Side-chain substitutions in a nanobody directed at a Moraxella PIN domain-containing protein

The target was a PIN domain-containing protein from Moraxella, or possibly one domain of it: MNKSCFFDSNILIYAMSDDYPKNQIAQELLNTHHVVISTQVINEFCNVMIKKRYVDFDKLTYIISAFANDYDILTVDTKLAIHALNIKAKYHYSYWDSLMIACALQSNTPILYSEDMHHNHIIENKLTIINPFYKENP

The starting nanobody, numbered sequentially like the target, was: QVQLVEYGGGSVQAGGYLRLSCVASGSTFSFLTMGWYRQAPGKERELVASINILGFTNYADSVKGRFTISRDNAKNTVYLQMNSLKPEDTAVYYCAARELLDLDYDYWGQGTQVTVSS

The two are predicted to dock like this:
Amino acid sequence: MNKSCFFDSNILIYAMSDDYPKNQIAQELLNTHHVVISTQVINEFCNVMIKKRYVDFDKLTYIISAFANDYDILTVDTKLAIHALNIKAKYHYSYWDSLMIACALQSNTPILYSEDMHHNHIIENKLTIINPFYKENP
Amino acid sequence: QVQLVEYGGGSVQAGGYLRLSCVASGSTFSFLTMGWYRQAPGKERELVASINILGFTNYADSVKGRFTISRDNAKNTVYLQMNSLKPEDTAVYYCAARELLDLDYDYWGQGTQVTVSS
């Protein structure tokens, strides 16, 4: 049974990239879990793909449609934005990272996979932030 | 359903070059991840190179800097340019394709032999 996990936009970006070995790690994670993301993740993905010199919009549309068909997507609304402000005040992440955390909490996923936040940080005794690329001291 | 046919295999001396091509049937080629695999006698099939829907590539360490994968969506064709060939590159080379979110390759060509003599 695949575990439901929340994924930061960078995991999807790595999965579509040539950045070895992070691309393979990301691909494996996305294929071995029930994937939950938010509309924030979709927007960040699109922005990065457009900025990084890929402008084939029919392919980008196809990719976003595939995400929508296969993944659970949480829509960011005003309640989540307010919750993000509370998370920011308590845990001192950036607003955008706090919104990602608020969405992961709302989705009732036990894990948020993210490269950019504190590895193993436990939020509200409900959510563990995991950097899947984290390497312990060599 | 996608059918794949490889071309361009043959025999070459070490240090030489070959260009493989793989022609796909079907209107969905541009939305598939394409890959080249190889299998040497007595060894397991291994990924050589892949190229996804966005044109991002991945290479086995053993071929980096020597092999280049590319695609031409107008011709439904994927290429493998193989330079600085070594005897250890001798294998049957297979073209393969998979859907965007799949890990596994579902469509396979018949394979083409590449032989590199010392």
């Amino acid at each position: 049974m695949n575990k439901s996990c929340f994924f930061d936009s960078n995991i999807l970006i790595y999965a579509m990239s040539d950045d070895y070995p992070k691309n393979q790690i990301a691909q494996e994670l996305l294929n071995t879990h029930h994937v939950v993301i938010s509309t924030q993740v979709i927007n960040e993905f699109c922005n990065v793909m457009i900025k990084k010199r890929y402008v084939d919009f029919d392919k980008l549309t196809y990719i976003i449609s595939a995400f929508a068909n296969d993944y659970d997507i949480l829509t960011v609304d005003t309640k989540l934005a307010i919750h993000a402000l509370n998370i920011k005040a308590k845990y001192h992440y950036s607003y955008w990272d706090s919104l990602m955390i608020a969405c992961a909490l709302q989705s009732n996923t036990p894990i948020l996979y993210s490269e950019d936040m504190h590895h193993n940080h436990i939020i509200e005794n409900k959510l563990t932030i995991i950097n899947p690329f984290y390497k312990e001291n060599p | 359903q996608v059918q794949l046919v490889e071309y361009g295999g043959g025999s070459v001396q070490a240090g030489g070059y070959l260009r493989l091509s793989c022609v796909a049937s079907g209107s969905t080629f541009s939305f598939l991840t394409m890959g080249w695999y190889r299998q040497a006698p007595g060894k397991e099939r291994e990924l050589v190179a892949s190229i996804n829907i966005l044109g991002f590539t991945n290479y086995a360490d053993s071929v980096k800097g020597r092999f280049t994968i590319s695609r031409d969506n107008a011709k439904n064709t994927v290429y493998l340019q193989m330079n600085s060939l070594k005897p250890e590159d001798t294998a049957v080379y297979y073209c393969a394709a998979r859907e965007l979110l799949d890990l596994d390759y579902d469509y396979w060509g018949q394979g083409t032999q590449v032989t590199v003599s010392s």

All structures and outcomes here were computed, so each verdict reflects a predicted interface rather than a measured affinity.

The first mutant combined p.Phe56Leu, p.Thr57Pro and p.Leu101Asn, and came out behind the starting design in the prediction. Binder Phe56 had rested against target Ser17 and Asp18, and binder Leu101 against target Ala66, Phe67, Asp70 and Tyr71. The mutant could not be placed reliably, but a polar asparagine may have suited that largely nonpolar second patch poorly.

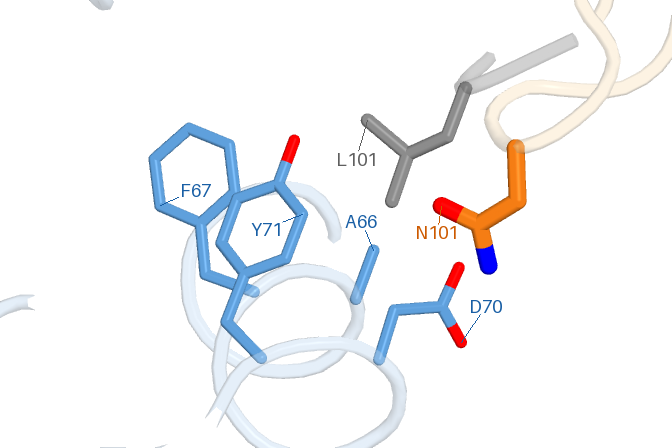
The p.Leu101Asn substitution, overlaid on the earlier pose near target Ala66, Phe67, Asp70 and Tyr71, with the old side chain gray, the new one orange and target residues blue. Only one of the repeated predictions is pictured each time, with dashes for its possible hydrogen bonds; only those that persist from model to model count as bonds in the text.

For p.Leu101Phe with p.Asp102Pro, the predicted effect was negative. Binder Asp102 had only grazed target Asn31, and the new contacts were uncertain. Phenylalanine may have been too bulky for the leucine's site, or proline may have constrained CDR3 unfavorably.

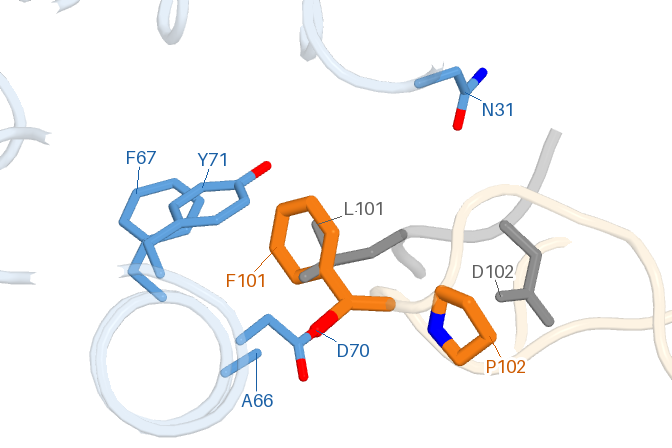
The p.Leu101Phe and p.Asp102Pro substitutions beside target Asn31, Phe67 and Tyr71.

A mutant carrying p.Leu54Tyr, p.Phe56Asn and p.Leu103Phe came out behind in the prediction. Binder Leu54 had nestled among target Met16, Met49 and Ile63, while binder Leu103 lay against target Gln27 and Asn31. No dependable pose emerged, although a larger, more polar tyrosine plausibly fitted the hydrophobic cluster less well.

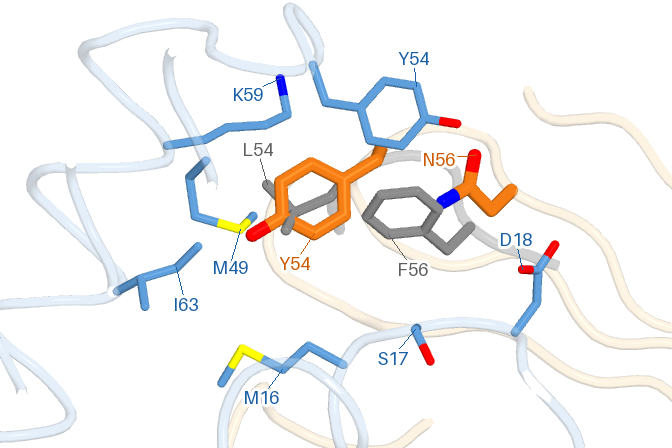
The p.Leu54Tyr and p.Phe56Asn substitutions near target Met16, Asp18, Met49 and Ile63.

Together, p.Asn52Ile, p.Phe56Tyr and p.Leu100Trp had a negative predicted effect. Binder Asn52 had hydrogen-bonded to the backbone of target Met16, which an isoleucine side chain cannot do. Tryptophan may also have crowded the space that binder Leu100 occupied against target Met16, Tyr62 and Ile63, though its placement was unresolved.

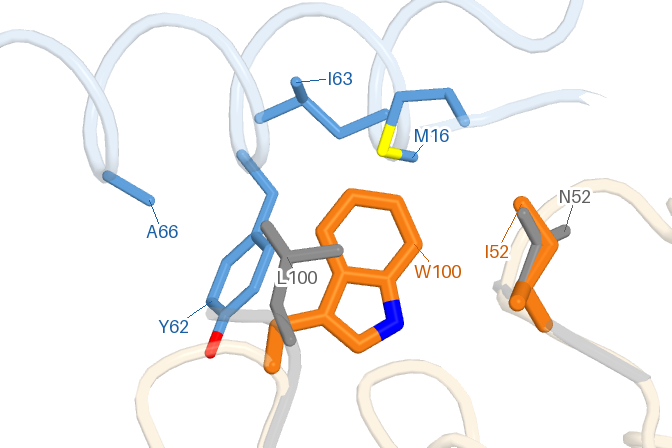
The p.Leu100Trp and p.Asn52Ile substitutions, overlaid on the earlier pose near target Met16, Tyr62 and Ile63.

With p.Phe56Asn, p.Asn58Tyr and p.Leu103Ser, the nanobody came out ahead in the prediction and replaced the starting design as the running best. Binder Asn56 kept the contacts with target Ser17 and Asp18 and added a hydrogen bond to the Met16 backbone. Binder Tyr58 met target Gln24, where asparagine had merely brushed Tyr20 and Asn23. Binder Ser103 retained target Asn31 but lost Gln27, and binder Glu99 gained a hydrogen bond to target Tyr62. The added bonds may explain the gain, although Asn56 had also appeared in a losing combination.

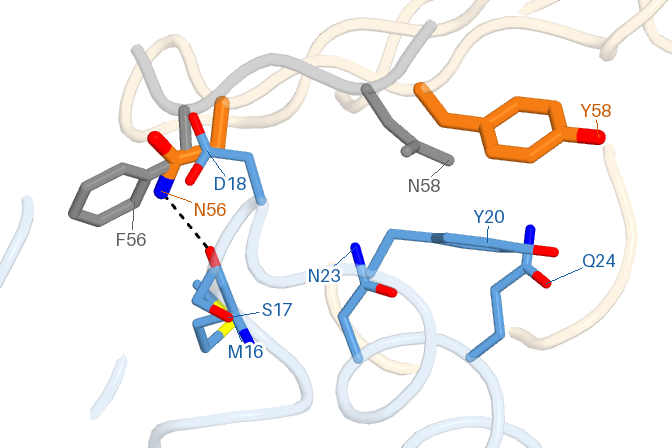
The p.Phe56Asn and p.Asn58Tyr substitutions beside target Met16, Ser17, Asp18 and Gln24.

The predicted effect of p.Leu54Arg, p.Glu99Arg and p.Leu101Gly was strongly negative. In the absence of a credible pose, each offered a possible cause. Binder Arg54 brought charge to a position surrounded by target Met16, Met49, Tyr54 and Ile63. Binder Arg99 replaced the carboxylate bonded to target Tyr62, and glycine left no side chain to cover target Phe67 and Tyr71.

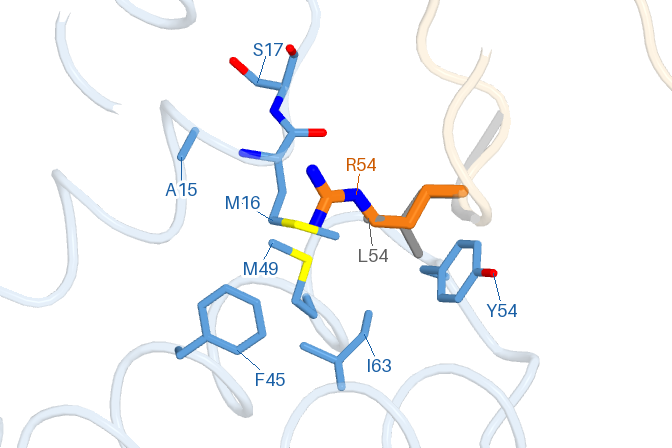
The p.Leu54Arg substitution, overlaid on the earlier pose among target Met16, Met49, Tyr54 and Ile63.

Pairing p.Phe31Arg with p.Leu100Ile left the mutant far behind in the prediction. Binder Phe31 had lain against target Lys59 and Tyr62, and binder Leu100 had touched the same tyrosine. The new arrangement was uncertain, but arginine may have cost aromatic packing while placing a positive charge near the lysine.

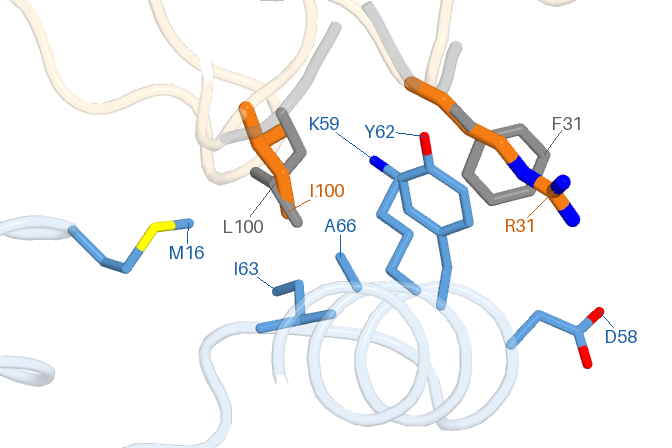
The p.Leu100Ile and p.Phe31Arg substitutions near target Lys59, Tyr62 and Ile63.

The combination of p.Ile53Pro, p.Glu99Asp and p.Leu101Asn had a large negative predicted effect. Binder Ile53 had contacted target Lys59, Tyr62 and Ile63, with its backbone hydrogen-bonded to the lysine. Proline could have distorted that backbone, the shorter aspartate might not have reached target Tyr62, and asparagine again replaced a hydrophobic contact. No reliable structure was available to separate these possibilities.

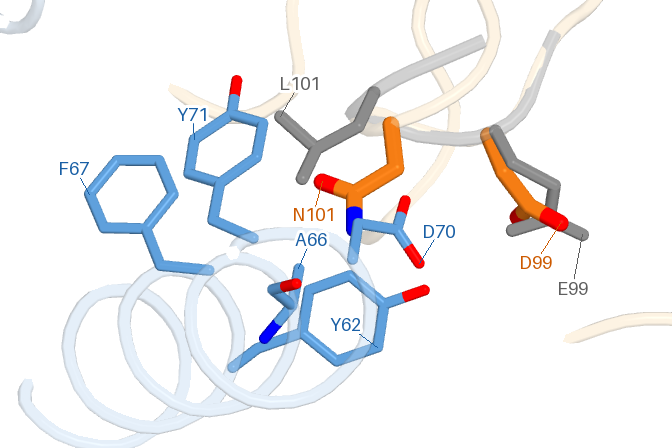
The p.Leu101Asn and p.Glu99Asp substitutions, overlaid on the earlier pose near target Tyr62, Phe67 and Tyr71.

For p.Phe31Tyr, p.Tyr58Gln and p.Asp102Met, the predicted effect was positive, and all three were carried forward. Binder Tyr31 preserved the ring's contacts with target Lys59 and Tyr62. Binder Gln58 exchanged target Gln24 for contact with Asn23 and a hydrogen bond to Gln27, suggesting that a flexible amide suited this polar stretch of helix. Neither residue at binder position 102 held a lasting contact, while binder Leu54 newly reached target Val55.

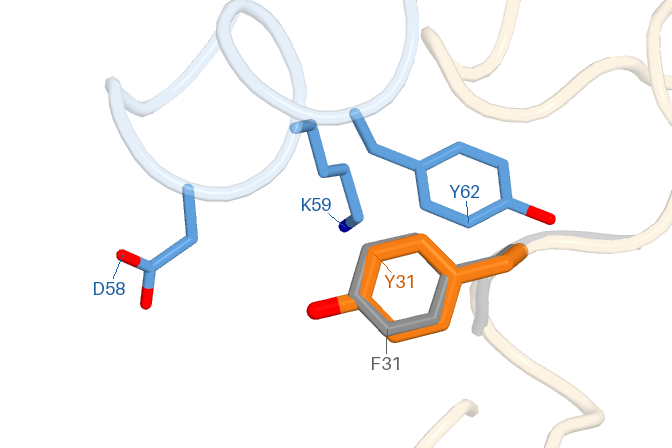
The p.Phe31Tyr substitution beside target Asp58, Lys59 and Tyr62.

A mutant bearing p.Ile53Leu, p.Leu100Ile and p.Ser103Pro came out ahead in the prediction and became the running best. Binder Leu53 kept target Lys59 and Ile63 but gave up Tyr62. Binder Ile100 held target Tyr62 and Ile63 while trading Met16 for Ala66, and binder Pro103 stayed against target Asn31. The altered branching may have fitted the helix better, but the earlier loss with Ile100 alongside Arg31 suggested that the accompanying substitutions mattered.

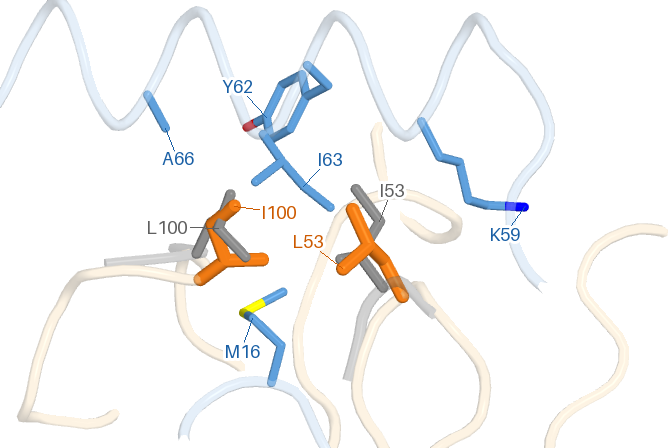
The p.Ile53Leu and p.Leu100Ile substitutions near target Lys59, Tyr62, Ile63 and Ala66.

Introducing p.Tyr31Val, p.Asn52Leu and p.Leu53Val had a strongly negative predicted effect. The mutant had no well-defined pose. It lacked the ring that had met target Lys59 and Tyr62, the amide bonded to the target Met16 backbone, and some reach toward target Ile63, any of which might have contributed.

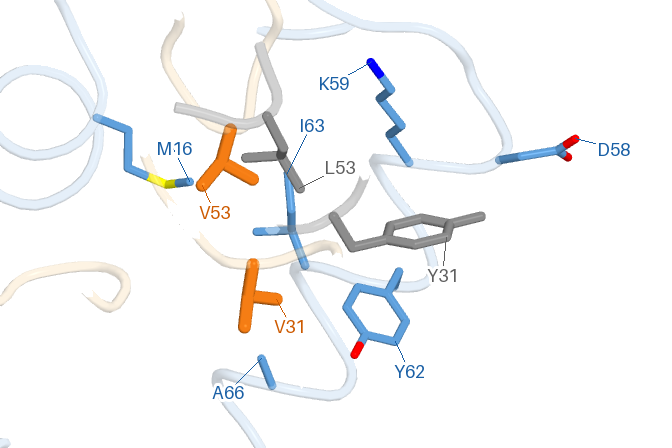
The p.Leu53Val and p.Tyr31Val substitutions beside target Lys59, Tyr62 and Ile63.

The mutant with p.Ser30Thr, p.Tyr31Phe and p.Ile100Val fell far behind in the prediction. Binder Ser30 had scarcely reached target Lys59, and Phe31 had served in earlier running bests. Valine may have underfilled the site against target Tyr62, Ile63 and Ala66, but without a trustworthy pose the contacts did not explain so large a loss.

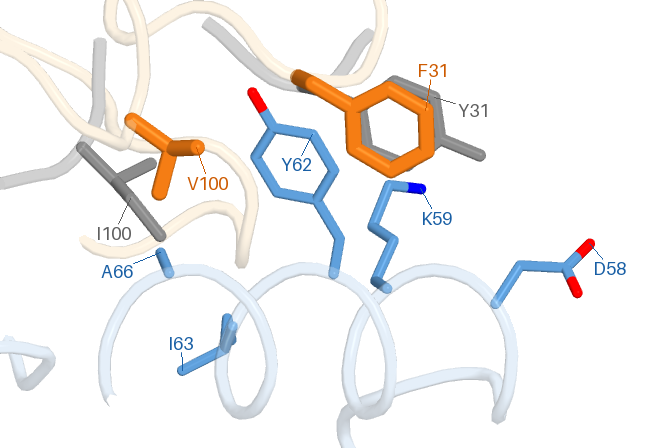
The p.Ile100Val and p.Tyr31Phe substitutions, overlaid on the earlier pose near target Lys59, Tyr62 and Ala66.

Combining p.Thr33Val with p.Pro103Ala gave a positive predicted effect, and both were retained. Binder position 33 made no persistent target contact before or after, and binder Ala103 touched target Asn31 as proline had. The contacts therefore left the gain unexplained, although a change in loop conformation was possible.

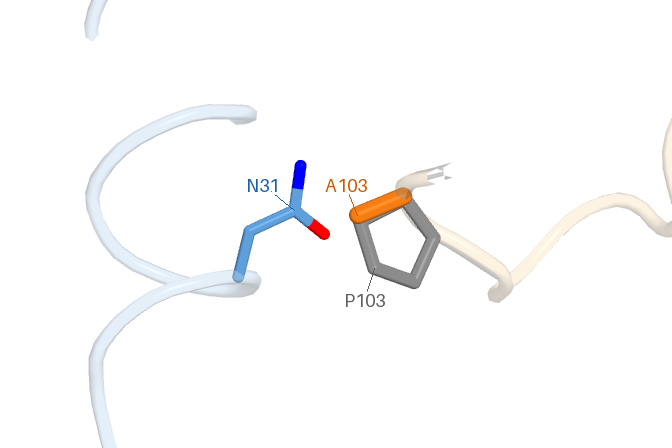
The p.Pro103Ala substitution beside target Asn31.

With p.Tyr31His, p.Ile100Leu and p.Leu101Thr, the mutant came out far behind in the prediction. Binder His31 kept target Tyr62 but lost Lys59, and binder Leu100 regained target Met16 at the expense of Tyr62 and Ala66. Binder Thr101 kept the leucine's neighbors and added a hydrogen bond to target Asp70. Binder Leu53 gained contact with target Tyr62 and exchanged its packing against Lys59 for a backbone hydrogen bond. The new bonds apparently did not compensate for poorer nonpolar packing.

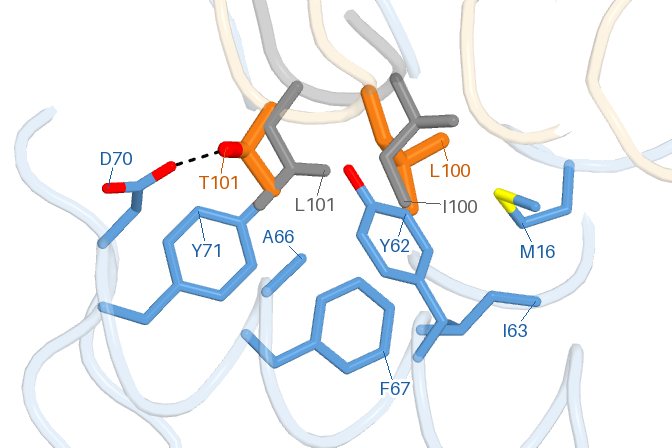
The p.Leu101Thr and p.Ile100Leu substitutions near target Met16, Ile63, Phe67 and Asp70.

The predicted effect of p.Leu53Gly, p.Thr57Asn and p.Ile100Leu was strongly negative. Binder Thr57 had only skimmed target Asp18 and Asn23, and the new contacts could not be established. Glycine removed the side chain that had met target Lys59 and Ile63 and may have loosened CDR2, though the other substitutions could have contributed.

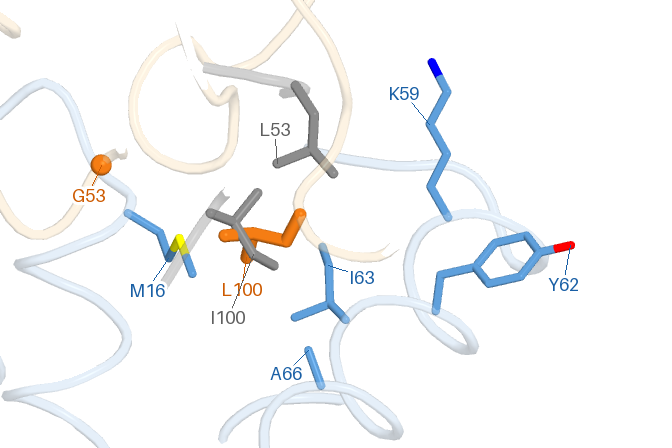
The p.Ile100Leu and p.Leu53Gly substitutions beside target Lys59, Tyr62 and Ile63.

The best design overall was the mutant that added p.Thr33Val and p.Pro103Ala. It came out far ahead of the start in the prediction, with a confidently modelled interface. Relative to the start, it carried p.Phe31Tyr, p.Thr33Val, p.Ile53Leu, p.Phe56Asn, p.Asn58Gln, p.Leu100Ile, p.Asp102Met and p.Leu103Ala.

Its sequence was: QVQLVEYGGGSVQAGGYLRLSCVASGSTFSYLVMGWYRQAPGKERELVASINLLGNTQYADSVKGRFTISRDNAKNTVYLQMNSLKPEDTAVYYCAAREILMADYDYWGQGTQVTVSS

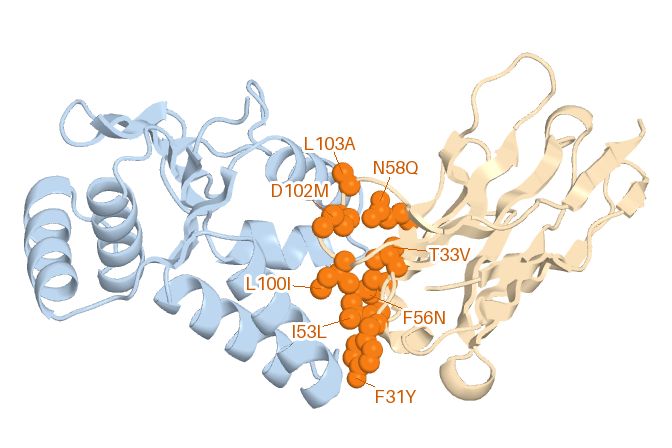
The final complex, with the target pale blue, the binder pale orange and side chains that differ from the start as orange spheres.

The predictions favored hydrophobic coverage of the target surface from Lys59 to Tyr71 and the neighboring Met16, supplied by binder Tyr31, Leu53, Leu54, Ile100 and Leu101. Around this core they favored hydrogen-bonding side chains: binder Asn52 and Asn56 to the target Met16 backbone, binder Gln58 to target Gln27, and binder Glu99 to target Tyr62. The binder's framework Asp61, which was never varied, also bonded to target Tyr20, and a small alanine sufficed at binder position 103.

The predictions disfavored mutants that put arginine at binder position 31 or 54, enlarged 54, 100 or 101 to an aromatic residue, shortened 53 or 100, made 101 polar, or replaced Asn52 or Glu99. Because every mutant carried several substitutions, these preferences were inferred from combinations, and none was isolated to a single residue.